Researcher: The target is the protein component of ribonuclease P: MSWVKGTSLWIRHGRERQGTVIVVRRKLGNAVNRNRLKRRLRSLCLKNKKDIPKSLVIFCQLTATQTAFSELEQELKALLSKLAL

The starting design is a 72-residue minibinder: SLEGLSEEAQRQFHIKMARAQILKNYSKKYPAGSEEFVRLSKQINRLITVAELIAMGEYSPGLEADLEVEVF

In silico complex, binder last:
Amino acid sequence: MSWVKGTSLWIRHGRERQGTVIVVRRKLGNAVNRNRLKRRLRSLCLKNKKDIPKSLVIFCQLTATQTAFSELEQELKALLSKLAL
Amino acid sequence: SLEGLSEEAQRQFHIKMARAQILKNYSKKYPAGSEEFVRLSKQINRLITVAELIAMGEYSPGLEADLEVEVF
């Protein structure tokens, strides 16, 4: 297990070279909230592209749909920094 | 490592990874960016993601149905 864990996001390197994968369980919220979360995370990955490895998995926790965009960004950047070590 | 997982979880991990490889090989006949290539790529990434969750101890028979997976 090589997950790096935050309050709203867990991330790891993917096992295969497949780009960025965002995983959301259906119970995180209604479809509107789940789609918004995926859209926000996609935007953050593009914004921080230089720090994104070739294969990244982002596993969203229950709190992710309620987390402010700026807090998601701060968390993602911190997790990426730890992942690079 | 799959050590410590049930025999069924280990079996399901290997099945998912093997299917992903088969689809990856099959996808090579389609142009990159084609509708079929994109569809296969999503299926491949979903299988790999499920296999990774199994490896971290999250296996259950309903695991695949519970997940939404976005790839880009």
């Amino acid at each position: 297990m090589s997950w790096v864990k935050g309050t709203s996001l867990w991330i790891r390197h993917g096992r295969e070279r497949q780009g960025t994968v965002i995983v959301v369980r259906r119970k995180l919220g209604n479809a509107v909230n789940r789609n918004r979360l995926k859209r926000r995370l996609r935007s953050l990955c593009l914004k921080n592209k230089k720090d994104i490895p070739k294969s990244l998995v982002i596993f969203c926790q229950l709190t992710a749909t309620q987390t402010a965009f700026s807090e998601l960004e701060q968390e993602l950047k911190a997790l990426l920094s730890k992942l690079a070590l | 490592s799959l050590e410590g997982l049930s025999e069924e979880a280990q079996r399901q991990f290997h099945i998912k990874m093997a299917r992903a490889q088969i689809l990856k090989n099959y996808s090579k006949k389609y142009p990159a960016g084609s509708e079929e290539f994109v569809r296969l790529s999503k299926q491949i990434n979903r299988l790999i993601t499920v296999a990774e969750l199994i490896a971290m101890g999250e296996y259950s028979p309903g695991l695949e149905a519970d997940l939404e997976v976005e790839v880009f």

How does it sit?

Modeller: The structures and binding effects here are all predictions, not measurements, and may be mistaken. The binder's terminal strand pairs with a target strand, with backbone hydrogen bonds from binder Glu68, Glu70 and Phe72 to target Val24, Ile22 and Thr20. Its second helix lies across target Gln18, Val23, Phe59, Trp3 and Trp10, while binder Asp66, Glu68 and Glu70 form salt bridges with basic target residues.

Researcher: The first step mutates binder Val71 to Lys. This strand valine rests against target Val21. What happens?

Modeller: The variant ranks worse, so the start remains the working design. Lysine still reaches target Val21, but probably suits that nonpolar neighbour less well, and it favors a strand less than valine does.

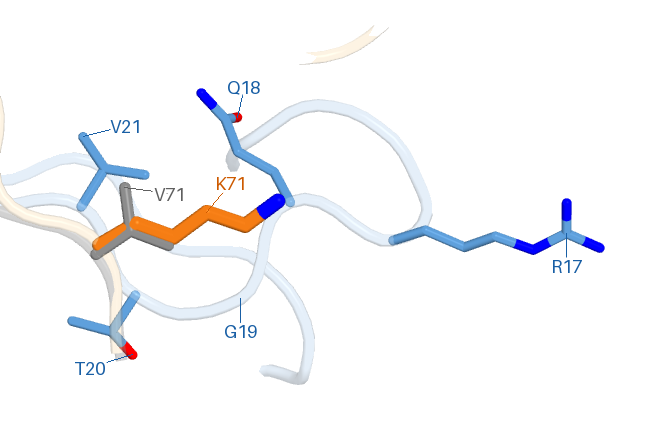
Binder Val71 to Lys, with the old side chain gray, the new one orange, and target Arg17 through Val21 blue. The close-ups each come from a single predicted structure, whose polar contacts are dashed; the text counts only contacts that most of the models share.

Researcher: What about Ala55 to Asp, in the second helix? The alanine has no consistent target partner.

Modeller: Predicted binding is essentially unchanged. Aspartate finds no partner either, which presumably explains it, and the working design keeps alanine.

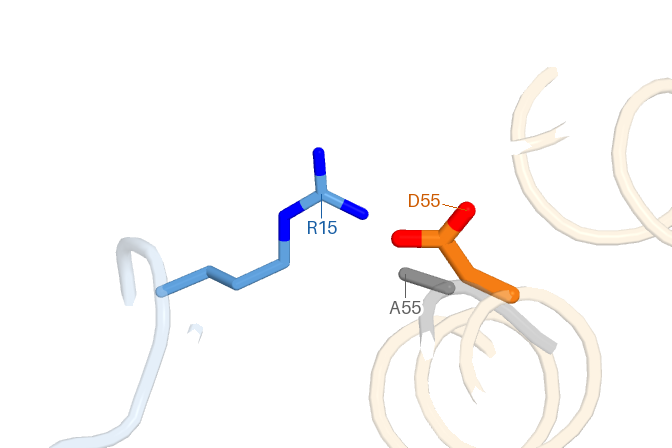
Binder Ala55 to Asp, shown with target Arg15.

Researcher: On the binder's strand, Leu67 leans on target Arg25. How does Leu67 to Gln fare?

Modeller: Computed binding goes down, and leucine stays. The variant cannot be placed reliably on the target, so its contacts are unknown. A polar amide may be a poor substitute for leucine's nonpolar packing.

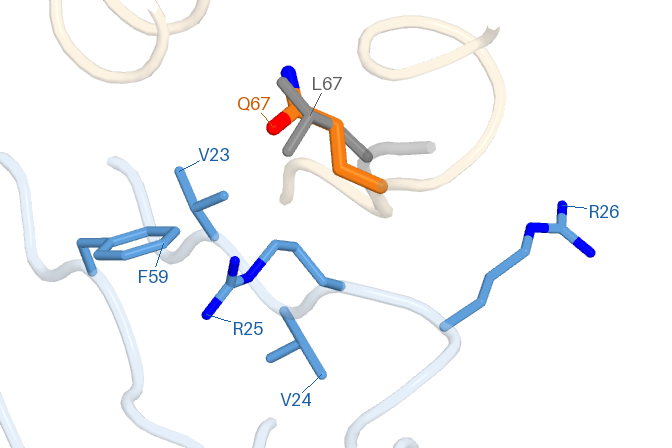
Binder Leu67 to Gln, with target Val23, Arg25 and Phe59.

Researcher: And Phe13 to Asp, in the first helix, where the ring makes no lasting target contact?

Modeller: That is predicted to be harmless, though it is not adopted. Aspartate only grazes target Arg15, apparently too little for the opposite charges to matter.

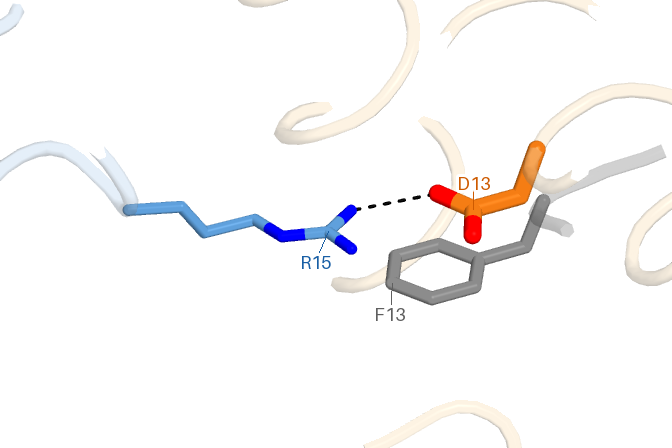
Binder Phe13 to Asp, shown with target Arg15.

Researcher: In the same helix, binder Lys24 just brushes target Glu16. What does Lys24 to Ile do?

Modeller: It ranks far better and becomes the working design. Isoleucine settles against target Arg15. Elsewhere, binder Tyr30 gains a backbone hydrogen bond to target Arg17, binder Phe37 meets that same arginine, and binder Asn45 reaches target Val21. Replacing a positive charge with a nonpolar surface probably lets this arginine-rich target loop sit more snugly against the binder.

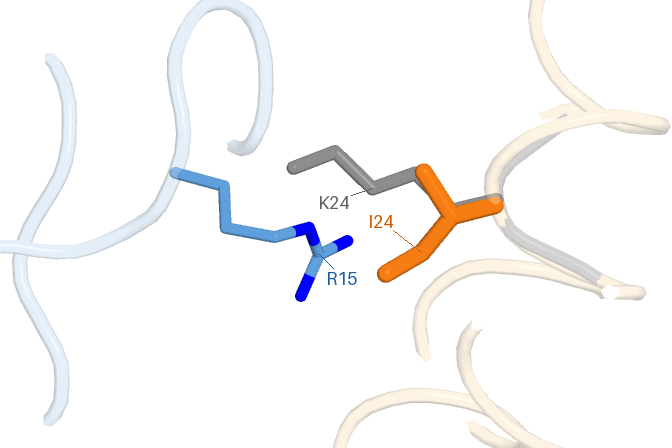
Binder Lys24 to Ile beside target Arg15, with the old binder laid onto the new pose.

Researcher: Binder Leu67 now touches target Val23 and Arg25. What about Leu67 to Phe?

Modeller: Predicted binding is sharply reduced, so leucine is retained. The ring contacts target Arg25 and Phe59. The second helix gains some contacts, but those of binder Ile24, Tyr30 and Phe37 with the target loop disappear, suggesting that the bulkier ring shifts the whole binder. Taken with glutamine, this hints that both size and nonpolar character matter here.

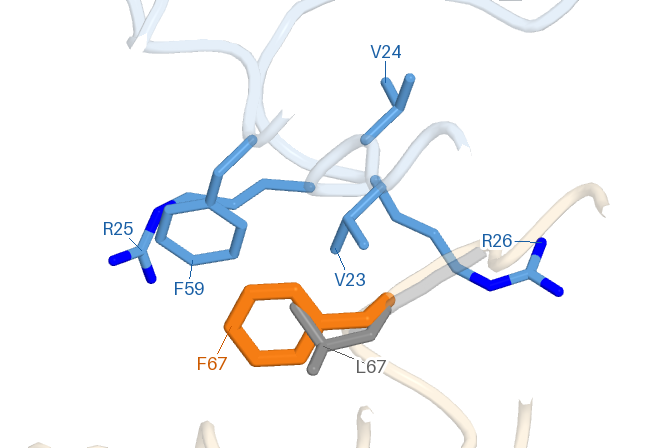
Binder Leu67 to Phe, with target Val23, Arg25 and Phe59.

Researcher: Binder Ser41, in the second helix, has no regular contact with the target. How does Ser41 to Thr compare?

Modeller: Computed binding goes up, and the mutation is carried forward. Threonine rests against target Gln18, although binder Val71 loosens its contact with target Val21. The added methyl group plausibly fills a little space beside the loop.

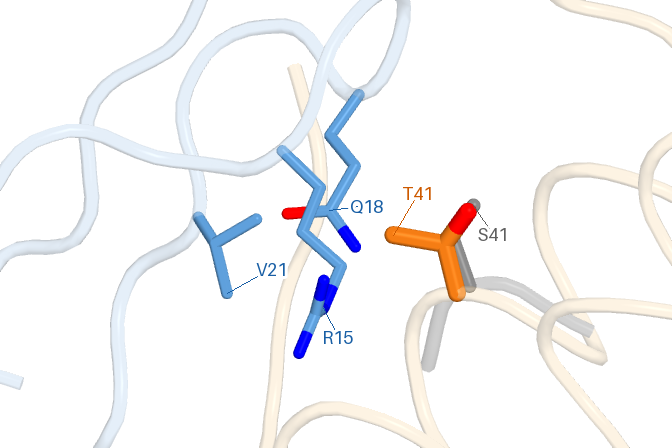
Binder Ser41 to Thr, with target Arg15, Gln18 and Val21.

Researcher: A helical turn away, binder Phe37 lies against target Arg17. What follows from Phe37 to Asp?

Modeller: It is predicted to be very harmful, and phenylalanine stays. Aspartate holds no stable contact, and binder Tyr30 loses its hydrogen bond to target Arg17. That arginine seems to need a broad surface to lie on, which a short acid cannot supply despite its opposite charge.

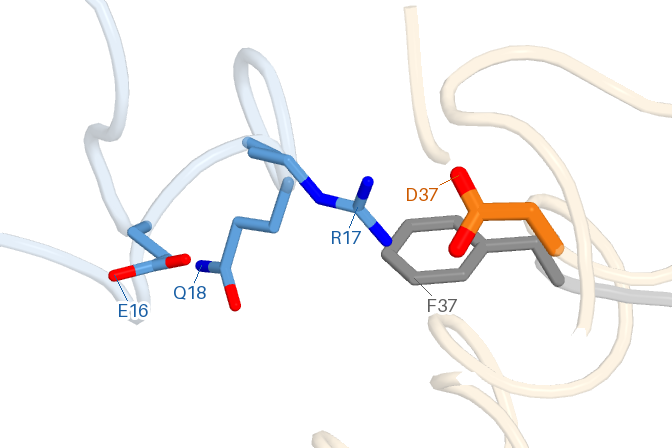
Binder Phe37 to Asp, with target Glu16, Arg17 and Gln18.

Researcher: And Tyr26 to Glu? This first-helix tyrosine does not engage the target.

Modeller: The ranking hardly moves, and the working design is left alone. Glutamate also stays clear of the target, so the position probably contributes little to the interface.

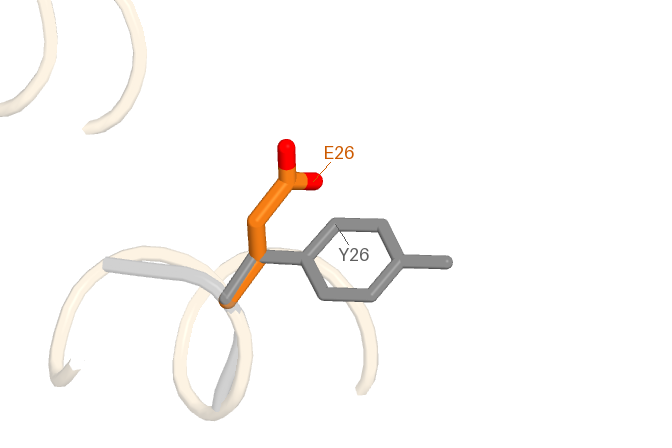
Binder Tyr26 to Glu, with no target residue close enough to be drawn.

Researcher: Binder Val71 now only skims target Gln18, Thr20 and Val21. What about Val71 to Ser?

Modeller: It ranks far worse and is dropped. Serine still skims target Thr20 and Val21, so local contacts explain little. Farther away, binder Ile48 gains a contact, but binder Ala32, Thr49 and Glu52 lose theirs with target Arg17, Phe59 and Trp3, respectively. Since lysine also ranks worse here, branched valine may serve to keep the strand in shape.

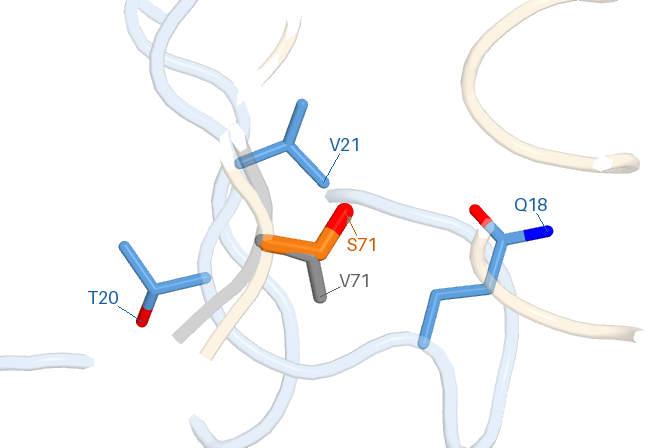
Binder Val71 to Ser, with target Gln18, Thr20 and Val21.

Researcher: Glu58, in a binder loop, forms a salt bridge with target Arg25. How does Glu58 to Asn do?

Modeller: Computed binding holds about level, and glutamate is kept. Asparagine loses the bridge and finds nothing in its place. That pairing may be worth little because it competes with water.

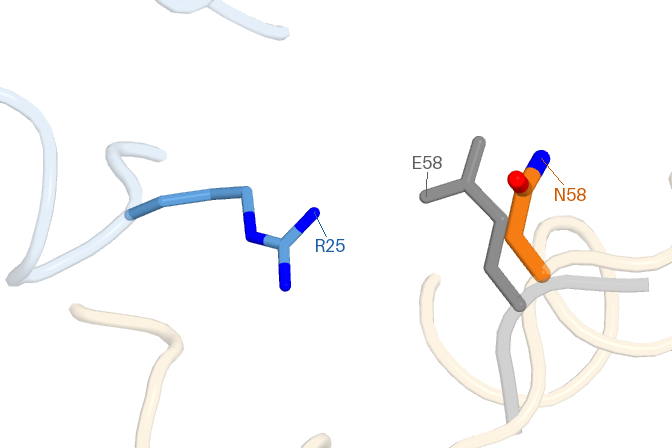
Binder Glu58 to Asn, shown with target Arg25.

Researcher: On the strand, binder Glu68 pairs its backbone with target Val24, while its side chain lies against target Arg26, Arg34 and Lys38 and forms salt bridges with them. What does Glu68 to Ala do?

Modeller: Computed binding goes down steeply, so the mutation is set aside. No dependable bound arrangement emerges. Alanine is presumably too short to reach this basic cluster, and its side chain offers neither charge nor hydrogen bonds.

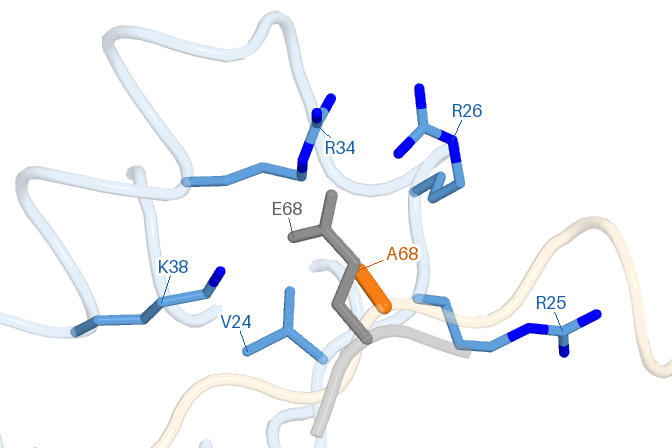
Binder Glu68 to Ala, with the variant laid onto the earlier design's pose beside target Val24, Arg26, Arg34 and Lys38.

Researcher: In the second helix, binder Thr49 contacts target Phe59. What about Thr49 to Val?

Modeller: Predicted binding is improved, and valine joins the working design. It sits against target Val23, although the hydrogen bonds from binder Tyr30 to target Arg17 and from binder Glu52 to target Trp3 are lost. Exchanging a hydroxyl for a methyl keeps the shape and probably matches this nonpolar patch better.

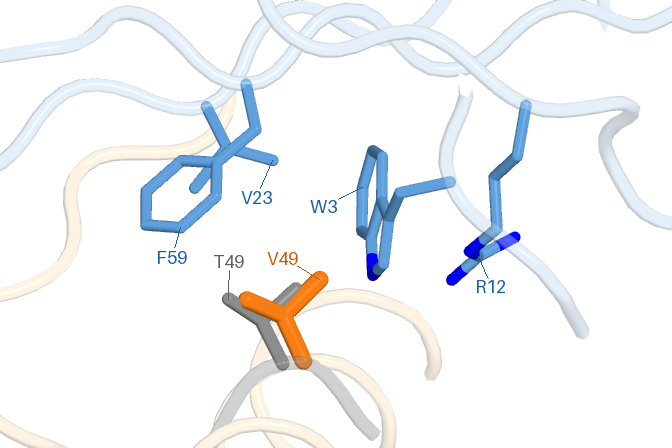
Binder Thr49 to Val, with target Trp3, Arg12, Val23 and Phe59.

Researcher: Binder Thr41 rests against target Gln18. How does Thr41 to Lys compare?

Modeller: This step ranks worse, so threonine remains. Lysine keeps the contact with target Gln18 and adds a hydrogen bond to its backbone, and binder Val71 regains target Val21. However, binder Ala32 and Asp66 lose their packing with target Arg17 and Lys27. A long, positive side chain may be awkward beside the arginine-rich loop.

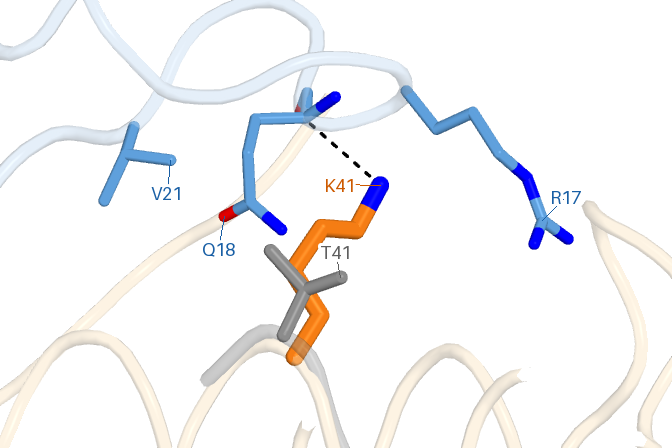
Binder Thr41 to Lys, with target Arg17, Gln18 and Val21.

Researcher: Binder Glu68 still bridges to target Arg26, Arg34 and Lys38. What happens with Glu68 to Gln?

Modeller: It is predicted to be harmless, but is not carried forward. Glutamine preserves the backbone pairing, lies against target Arg26 and hydrogen bonds to target Arg34 and Lys38. Binder Tyr30 also recovers its bond to the loop. Set beside alanine, this suggests that reach and polar bonding matter more here than the charge itself.

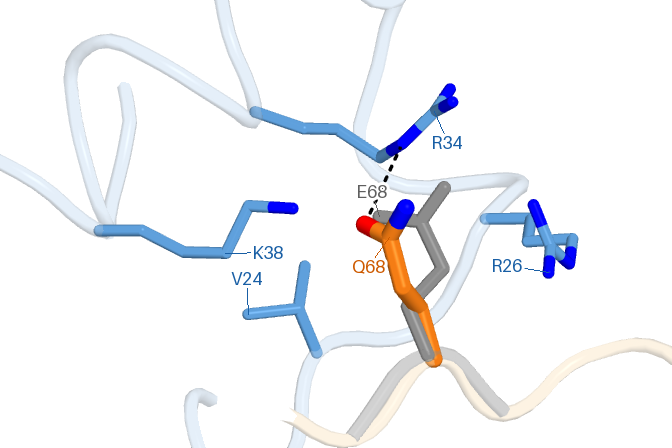
Binder Glu68 to Gln, with target Val24, Arg26, Arg34 and Lys38.

Researcher: Further along the strand, binder Glu70 pairs with the backbone of target Ile22 and forms a salt bridge with target Lys38. And Glu70 to Leu?

Modeller: The two rank about equally, and glutamate stays. Leucine keeps the backbone bond and touches target Ile22 and Lys38, while binder Val71 again meets target Val21. Added nonpolar contact may offset the lost salt bridge.

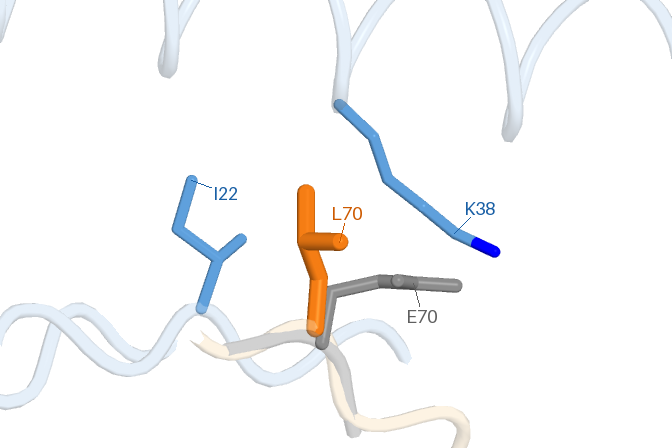
Binder Glu70 to Leu, with target Ile22 and Lys38.

Researcher: Binder Asn45, in the second helix, hydrogen bonds to target Gln18 and touches target Val21. What does Asn45 to Glu bring?

Modeller: No appreciable change in predicted binding, so asparagine is retained. Glutamate keeps both partners and adds salt bridges to target Arg12 and Arg15. The cost of drawing charged groups out of water may cancel that gain.

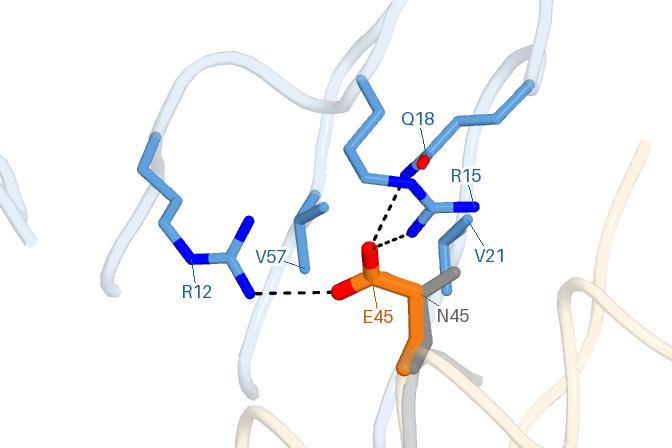
Binder Asn45 to Glu, with target Arg12, Arg15, Gln18 and Val21.

Researcher: Starting from those same asparagine contacts, what about the shorter acid, Asn45 to Asp?

Modeller: It also ranks about the same and is not taken up. Aspartate bridges to target Arg15 and still touches target Val21, while target Gln18 exchanges its contact with binder Thr41 for one with binder Phe37. All three side chains reach the valine, and an extra charge seems to offer no net benefit.

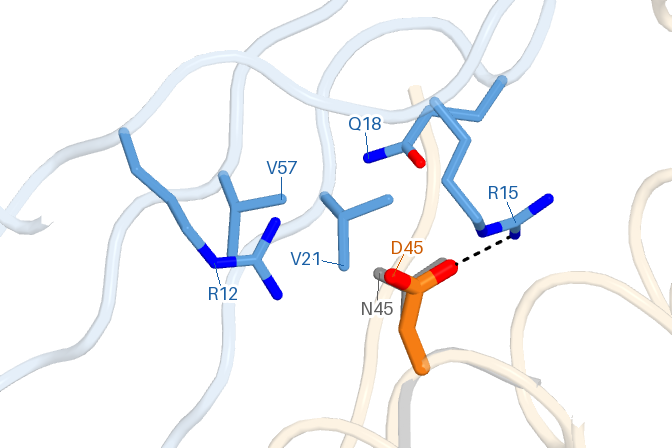
Binder Asn45 to Asp, with target Arg12, Arg15, Gln18 and Val21.

Researcher: At the strand's tip, binder Phe72 bonds to the backbone of target Thr20 and lies against target Ile22 and Arg42. How does Phe72 to Asp fare?

Modeller: Predicted binding is roughly unchanged, and the working design keeps phenylalanine. Aspartate maintains the backbone bond and touches target Thr20 and Arg42, while binder Glu70 gains a salt bridge to that arginine. The backbone pairing may matter more than the ring, or the new bridge may compensate.

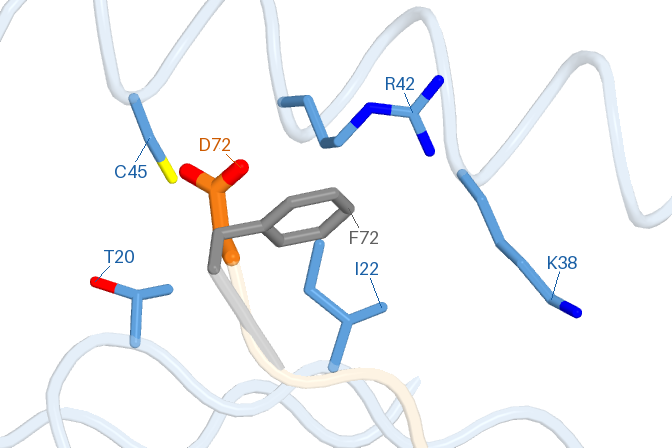
Binder Phe72 to Asp, with target Thr20, Ile22 and Arg42.

Researcher: Which design comes out best overall?

Modeller: The one combining Lys24 to Ile, Ser41 to Thr and Thr49 to Val. It ranks far better than the start, and its interface is predicted with confidence.

Its sequence is: SLEGLSEEAQRQFHIKMARAQILINYSKKYPAGSEEFVRLTKQINRLIVVAELIAMGEYSPGLEADLEVEVF

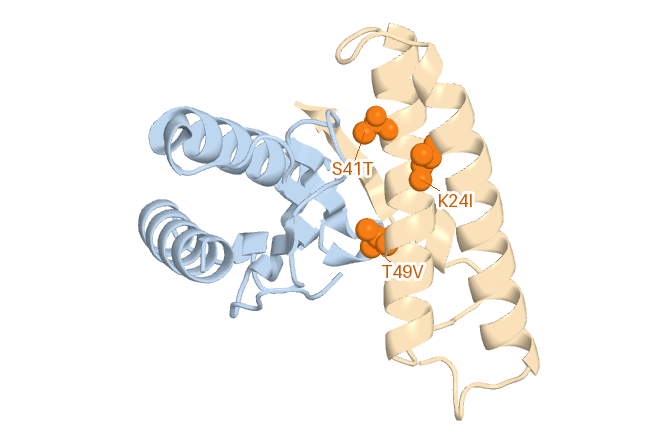
The whole final complex, with the target pale blue, the binder pale orange, and side chains that differ from the start as orange spheres.

Researcher: So what does this target want from a binder?

Modeller: The predictions favor a strand paired with target Thr20, Ile22 and Val24. On that binder strand, they prefer a medium-sized nonpolar leucine at 67, a branched valine at 71, and glutamate or glutamine at 68 to reach the target's basic cluster. Binder positions 70 and 72 accept quite different side chains, with their backbone bonds preserved.

On the binder's helices, they favor uncharged packing against the target loop from Arg15 to Gln18: isoleucine at 24, an aromatic ring at 37 and a compact threonine at 41. Valine at 49 suits the nonpolar patch around target Val23.

They disfavor lysine at binder positions 24 and 41, aspartate at 37, a polar or bulkier residue at 67, a stub at 68, and polar replacements at 71. Although the site is rich in arginine, adding acids at binder positions 13, 26, 45, 55 or 72 brings no predicted gain. The computed improvements come from better-fitting nonpolar surface.